# Designing a minibinder for the ribonuclease P protein component

A phenylalanine set among lysines and arginines is the landmark of this site on the ribonuclease P protein component from Actinomycetes. The target's partner here is a 77-residue minibinder. None of these binders has been made or tested, and their structures and binding outcomes are all computed.

Target sequence: MLPAANRLKKKSDFAIALSGRKINSKSFQLFLHRSTENAPPKAGLIVAKSVGNSVVRHRVARKLRHAISPILPLLPNGSLLVARAFPQSASEISSTQLSDEFEAALKKALA

Starting binder sequence: MSDFEERFEKVAEELTYTIIDSSGTELTFTIKYDGKTYSVYGSIEDGEVFSSEDDNNETILMLFALAAALVYEYFDD

The predicted pose of the binder on its target:
Amino acid sequence: MLPAANRLKKKSDFAIALSGRKINSKSFQLFLHRSTENAPPKAGLIVAKSVGNSVVRHRVARKLRHAISPILPLLPNGSLLVARAFPQSASEISSTQLSDEFEAALKKALA
Amino acid sequence: MSDFEERFEKVAEELTYTIIDSSGTELTFTIKYDGKTYSVYGSIEDGEVFSSEDDNNETILMLFALAAALVYEYFDD
């Protein structure tokens, strides 16, 4: 579970994040918006039907939250992040592999 | 305002929704847009949205982002 201060909530923030830089990875797609705003970084997840049934979608969401949670506080203030799961996220990838994939994708988005 | 943000605001103005079930921090609802109806599930605890529909184009992505914001608005205020 992400802390409340680090969760995307407003529709305007979602719109801003989705208009940001897009990085496609194997298991997910990242959208990252950066600004000079002095606000904590925020993230949101989108896990759609293409990933699987309800059980699979919840499992995928937990894996992605686990990958995002330790890194999110380290992002620059003003960061808005959306992670959209791809069907590959439902495969038998280890939590470590997913976290490494996320860090690599985020590094590209921040470059 | 960017072209994307304009399209996002137009979708936000035109969508309607119907609450199917709410339980604690979770919301199940349908959204209707452009003559189509989408089933959506979300939770305020994790800043996430789940959908039983495919997310295969930009409009659908916008609808799911708006659905996420709706979940927060429903429980927050």

Every change is made in the binder. Each step starts from the best design so far and is judged against it.

## Step 1

Is predicted binding gained or reduced by changing glutamate 45 to valine together with tyrosine 72 to leucine?

Result: Reduced. Position 45 lies in a loop and position 72 in the binder's second helix, and both receive purely hydrophobic side chains. The binder cannot be placed reliably on the target before or after, so contacts offer no explanation, and neither change can be blamed alone. The starting design stays.

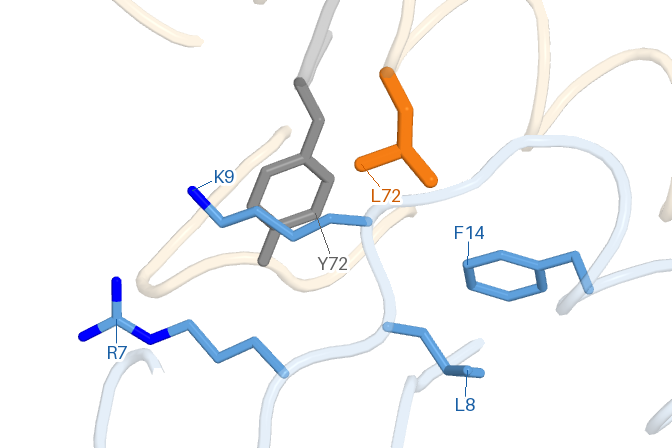
Tyrosine 72 to leucine, with the old side chain in gray, the new one in orange, and the target's Arg7, Leu8, Lys9 and Phe14 in blue. Only one of the repeated predictions is pictured each time, with dashes for its possible hydrogen bonds; only those that persist from model to model count as bonds in the text.

## Step 2

How would you describe the impact of tyrosine 72 to glutamate on predicted binding?

Result: Strongly positive, most likely. With tyrosine at this spot in the second helix, the binder has no dependable position on the target. Glu72 rests against the target's Arg7 and Lys9 and forms a salt bridge with Arg7. A negative side chain suits this positively charged loop, and the pairing plausibly anchors the binder in one orientation. The change is carried forward.

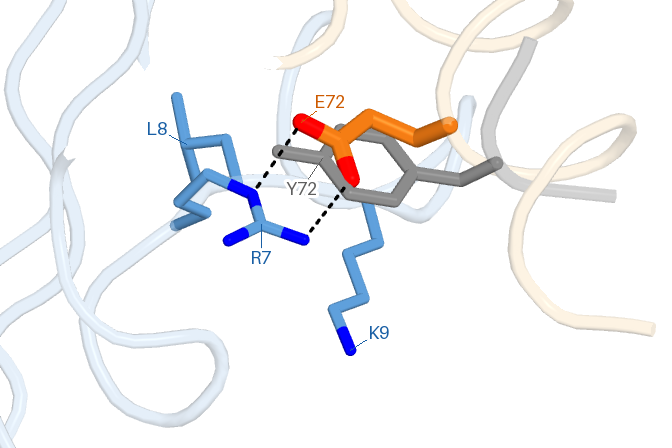
Tyrosine 72 to glutamate, beside the target's Arg7, Leu8 and Lys9.

## Step 3

Is phenylalanine 75 to histidine expected to make the binder stick better to the target?

Result: No, predicted binding becomes far worse. Neither side chain keeps up a contact with the target, so the interface does not explain the loss. One possibility is that Phe75, late in the second helix, supports the binder's own fold in a way the smaller, more polar histidine cannot. Phe75 stays.

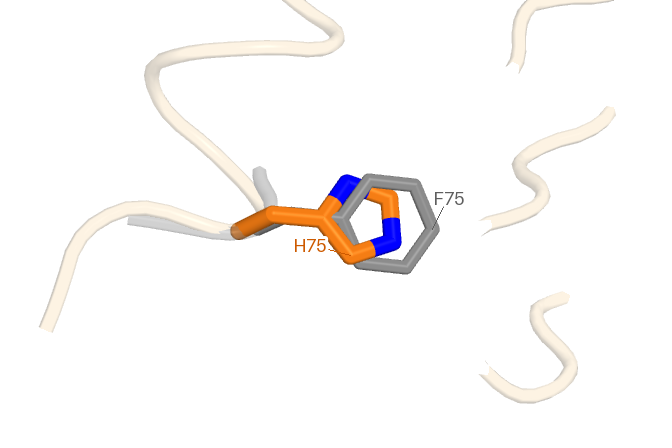
Phenylalanine 75 to histidine, with no target residue near enough to be drawn.

## Step 4

Is glutamate 5 to glutamine bad news for predicted binding?

Result: No, it is neither good nor bad. Glu5, in the first helix, only grazes the target's Ala15, Ile16 and Ser19. Glutamine has the same reach without the charge and makes a hydrogen bond to that serine. A surface hydrogen bond competes with water, which may be why it adds so little. The change is not kept.

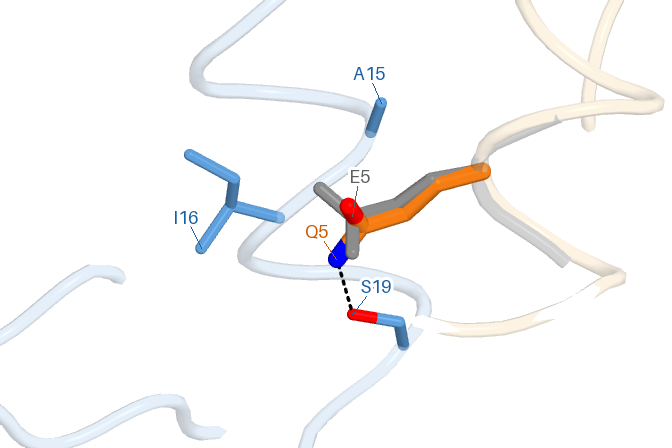
Glutamate 5 to glutamine, near the target's Ala15, Ile16 and Ser19.

## Step 5

Is modelled binding gained or reduced with aspartate 54 to glutamate?

Result: Neither; it is about the same. The loop residue Asp54 lies against the target's Ser50 and hydrogen-bonds to it. The longer glutamate gives this up and merely brushes the target's Lys49, while the binder's Glu48 gains a salt bridge with the target's Arg65. The loss and gain may cancel. Asp54 stays.

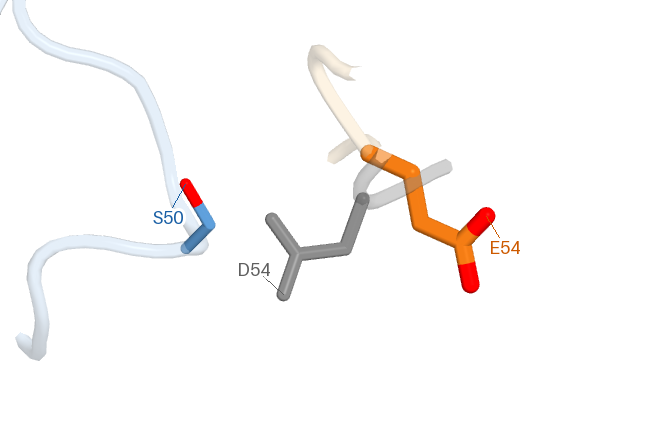
Aspartate 54 to glutamate, beside the target's Ser50.

## Step 6

What impact would you expect glutamate 48 to tryptophan to have on binding?

Result: A negative one, according to the prediction. From its loop, Glu48 makes only glancing contact with the target's Val47 and His58. Tryptophan sits just as loosely by the target's Leu45 and Val47, so the large ring apparently adds bulk without finding a good fit. The change is dropped.

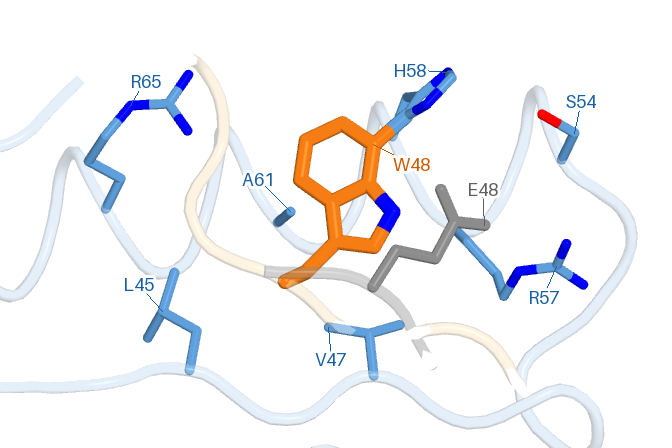
Glutamate 48 to tryptophan, with target residues including Leu45, Val47, His58 and Arg65.

## Step 7

Does glutamate 5 to lysine make the modelled binder hold the target more tightly?

Result: No, it makes predicted binding worse. The light contact of Glu5 with the target's Ala15, Ile16 and Ser19 disappears, and lysine finds no lasting partner. Since neutral glutamine is tolerated here, the likelier problem is the added positive charge facing a target already rich in it. The first helix keeps Glu5.

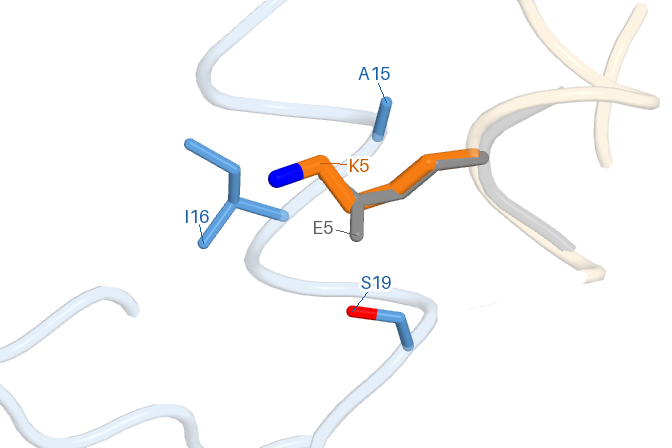
Glutamate 5 to lysine, near the target's Ala15, Ile16 and Ser19.

## Step 8

Would asparagine 56 to aspartate be bad news for computed binding?

Result: No, nor is it good news. Asn56, in a loop, just reaches the target's Arg84, and the similarly shaped aspartate turns that contact into a salt bridge. The attraction may be offset by the cost of pulling water away from both charges. The best design so far keeps Asn56.

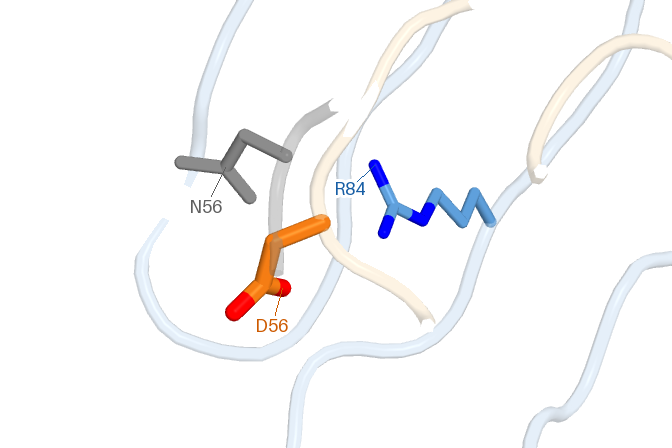
Asparagine 56 to aspartate, beside the target's Arg84.

## Step 9

Does predicted binding rise or fall with aspartate 46 to glutamate?

Result: Neither; it is essentially unchanged. Either residue in this loop position leans on the target's His58. With the charge and the partner both preserved, the extra length seems to offer nothing new. Asp46 stays.

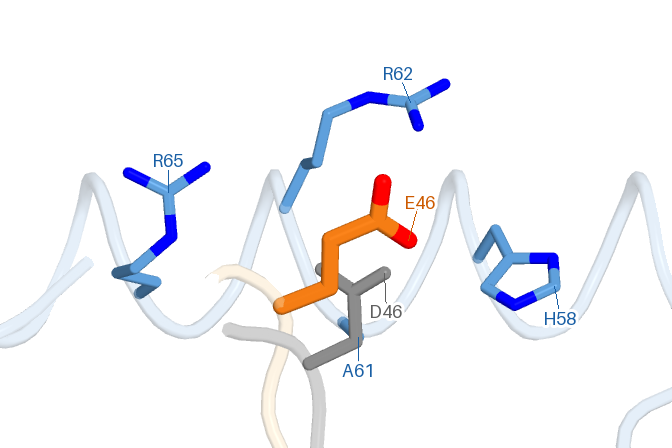
Aspartate 46 to glutamate, near the target's His58, Ala61, Arg62 and Arg65.

## Step 10

How would you describe the effect of phenylalanine 64 to leucine on modelled binding?

Result: Positive, most likely. Phe64, in the second helix, presses against the target's Ile46 and Ala48, whereas leucine keeps only the contact with Ile46. Elsewhere, the binder's Glu5 settles onto the target's Ala15, and the backbone of the binder's Glu45 hydrogen-bonds to that of the target's Met1.

A smaller side chain that is still hydrophobic may let the whole binder seat more closely, even though it touches less of the target itself. Leu64 joins Glu72 in the best design so far.

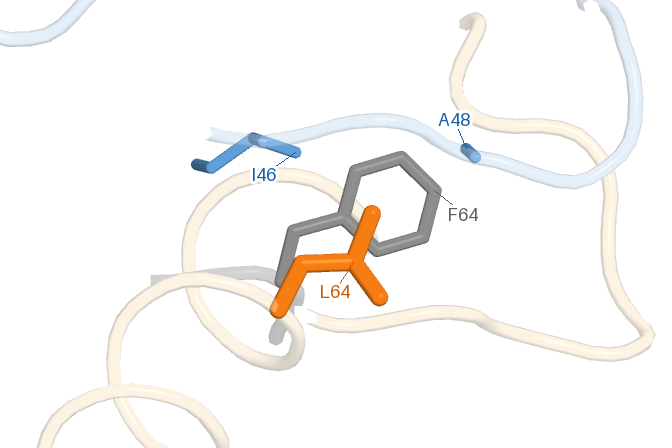
Phenylalanine 64 to leucine, beside the target's Ile46 and Ala48.

## Step 11

With Leu64 in place, is glutamate 48 to tryptophan expected to make the binder stick better?

Result: No, predicted binding is worse. Glu48 now rests on the target's Ala61. Tryptophan instead lies against the target's Gly44 and Leu45, and the binder's Ile44 gains contact with the target's Met1. However, the binder's Asp55 loses both its packing against the target's Ala48 and its salt bridge with the target's Arg84.

Tryptophan has now lost ground in two backgrounds, which suggests that this loop position accommodates its bulk poorly. The change is dropped.

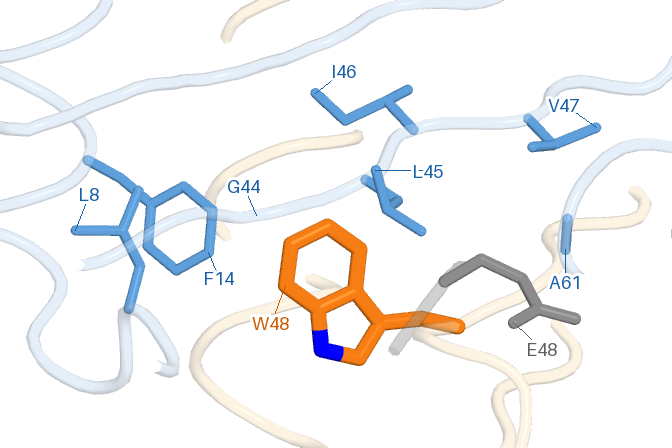
Glutamate 48 to tryptophan, with target residues including Gly44, Leu45, Val47 and Ala61.

## Step 12

Is glutamate 72 to alanine bad news for predicted binding?

Result: Yes, it is bad news. Alanine still meets the target's Lys9, but the packing and salt bridge with the target's Arg7 are gone. Alanine generally suits a helix well, so the loss points to the missing charge and reach, supporting the interpretation of step 2. Glu72 stays.

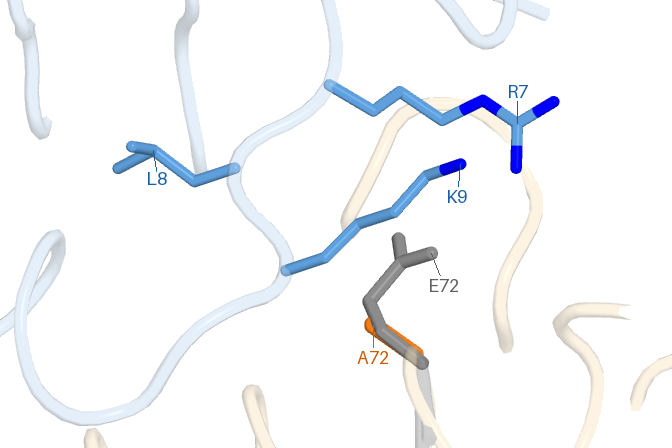
Glutamate 72 to alanine, beside the target's Arg7, Leu8 and Lys9.

## Step 13

Is computed binding gained or reduced with serine 51 to leucine?

Result: Neither; it hardly moves. The loop residue Ser51 skims the target's Lys49, and with leucine the two backbones form a hydrogen bond. The binder's Asp54 also gains packing against the target's Ser50, but its neighbor Asp55 loses contact with the target's Ala48 and its salt bridge with the target's Arg84. The loop appears to trade one set of contacts for another of similar worth. Ser51 stays.

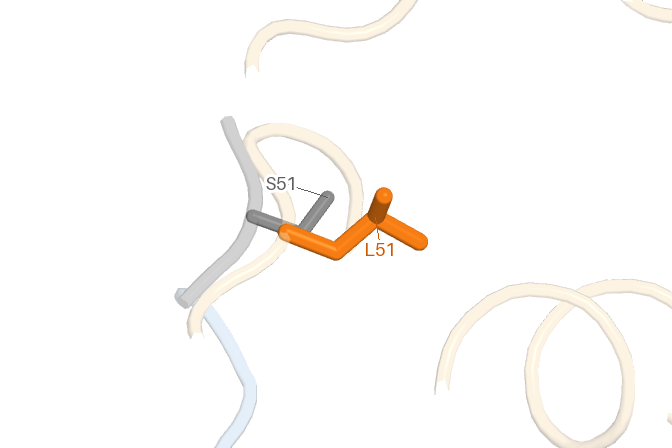
Serine 51 to leucine, with no target residue close enough to appear.

## Step 14

How would you describe the combined impact of glutamate 9 to phenylalanine and glutamate 48 to glutamine on predicted binding?

Result: Positive, most likely. Glu9, in the first helix, has no consistent partner, whereas Phe9 lies across the target's Ser12 and Ala15. The binder's neighboring Phe8 also gains contact with the target's Phe14, the landmark phenylalanine. In the loop, position 48 exchanges its packing against the target's Ala61 for faint contacts with the target's Leu45, Ile46 and Val47.

An aromatic ring covering small side chains on the target's helix is a plausible source of the gain. Neither change is tried alone, however, so the credit belongs to the pair. Both are carried forward.

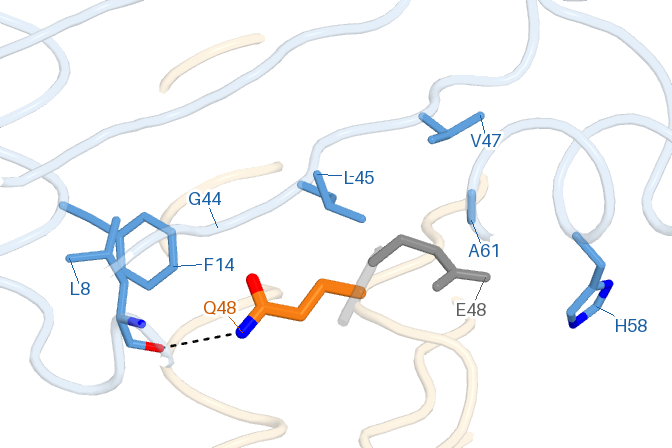
Glutamate 48 to glutamine, with target residues including Phe14, Leu45, Val47 and Ala61.

## Step 15

Does phenylalanine 4 to arginine give the binder a better predicted grip on the target?

Result: No, it makes modelled binding worse. Phe4, in the first helix, sits against the target's Leu18 and Ser19. Arginine keeps those contacts and hydrogen-bonds to the backbone of that leucine, but it brings a positive charge close to the target's Lys22. Elsewhere, the binder's Ser2 gains a hydrogen bond to the target's Ser19, and the binder's Phe8 and Leu61 meet the target's Leu18 and Arg84, respectively.

Charge repulsion and the loss of a hydrophobic ring probably outweigh the added contacts. Phe4 stays.

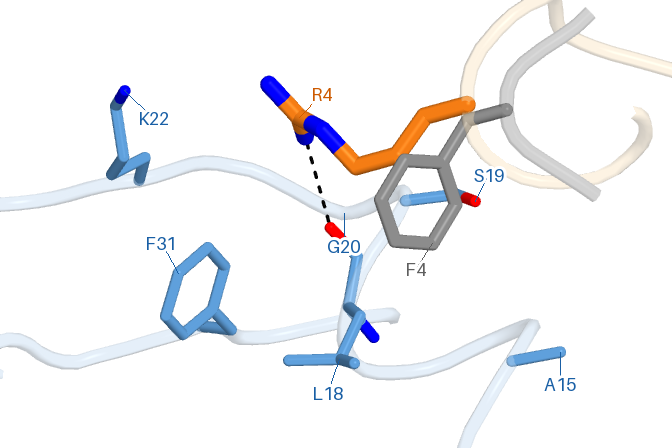
Phenylalanine 4 to arginine, with target residues including Leu18, Ser19, Lys22 and Phe31.

## Step 16

Would isoleucine 60 to valine be bad news for modelled binding?

Result: No, it is neither good nor bad. Neither residue at this position in the second helix stays in touch with the target. Valine is one carbon smaller and still hydrophobic, a trim the binder seems to absorb easily. Ile60 stays.

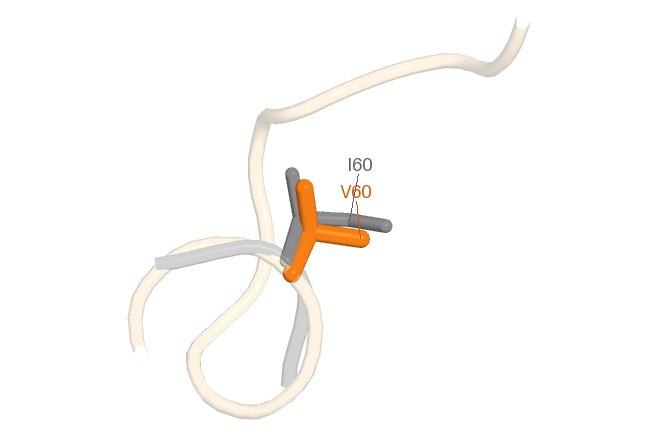
Isoleucine 60 to valine, with no target residue within drawing range.

## The final design

The best design overall combines tyrosine 72 to glutamate, phenylalanine 64 to leucine, glutamate 9 to phenylalanine and glutamate 48 to glutamine. It is predicted to bind far better than the starting design, and its interface is modelled with confidence.

Final binder sequence: MSDFEERFFKVAEELTYTIIDSSGTELTFTIKYDGKTYSVYGSIEDGQVFSSEDDNNETILMLLALAAALVEEYFDD

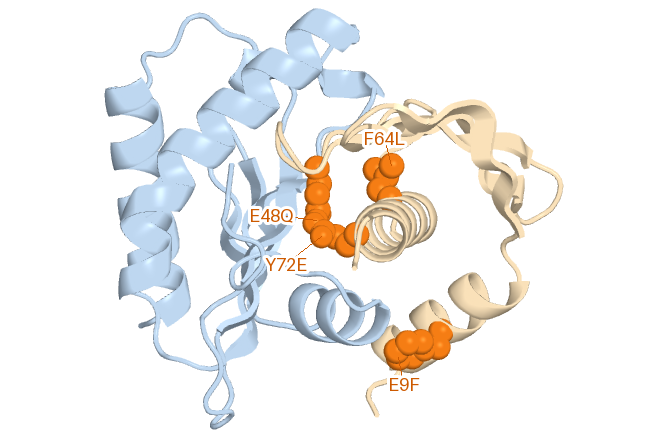
The whole final complex, with the target in pale blue, the binder in pale orange, and the side chains that differ from the start as orange spheres.

## What this target wants from a binder

The predictions favor acidic side chains facing the target's loop at Arg7 and Lys9. The binder's Glu72 is the clearest case, pairing with that arginine and outperforming both tyrosine and alanine. The binder's Asp76 forms a salt bridge with the lysine, although no step probes its value.

They also favor a largely hydrophobic face built from both binder helices. In the first, Phe4, Phe8 and Phe9, joined by Glu5, cover the target's helix from Lys11 to Ser19, with the benefit of Phe9 seen only together with Gln48. In the second, the small Ala65, Ala68 and Ala69 fit against the target's Phe14. The binder's Leu61 meets the target's Leu18 and Phe31, and its Leu66 meets the target's Lys11. At binder position 64, leucine is preferred to phenylalanine against the target's Ile46.

Polar residues complete the modelled interface. The binder's Tyr41 and Asn56 hydrogen-bond to the target's His58 and Arg84, respectively, and its Asp54 rests on the target's Ser50. A new hydrogen bond at binder position 5 or 51, or a salt bridge at 56, brings no clear predicted gain.

The predictions favor avoiding positive charge at binder positions 4 and 5 and tryptophan at position 48. They strongly favor phenylalanine over histidine at position 75, even though neither has a lasting contact with the target.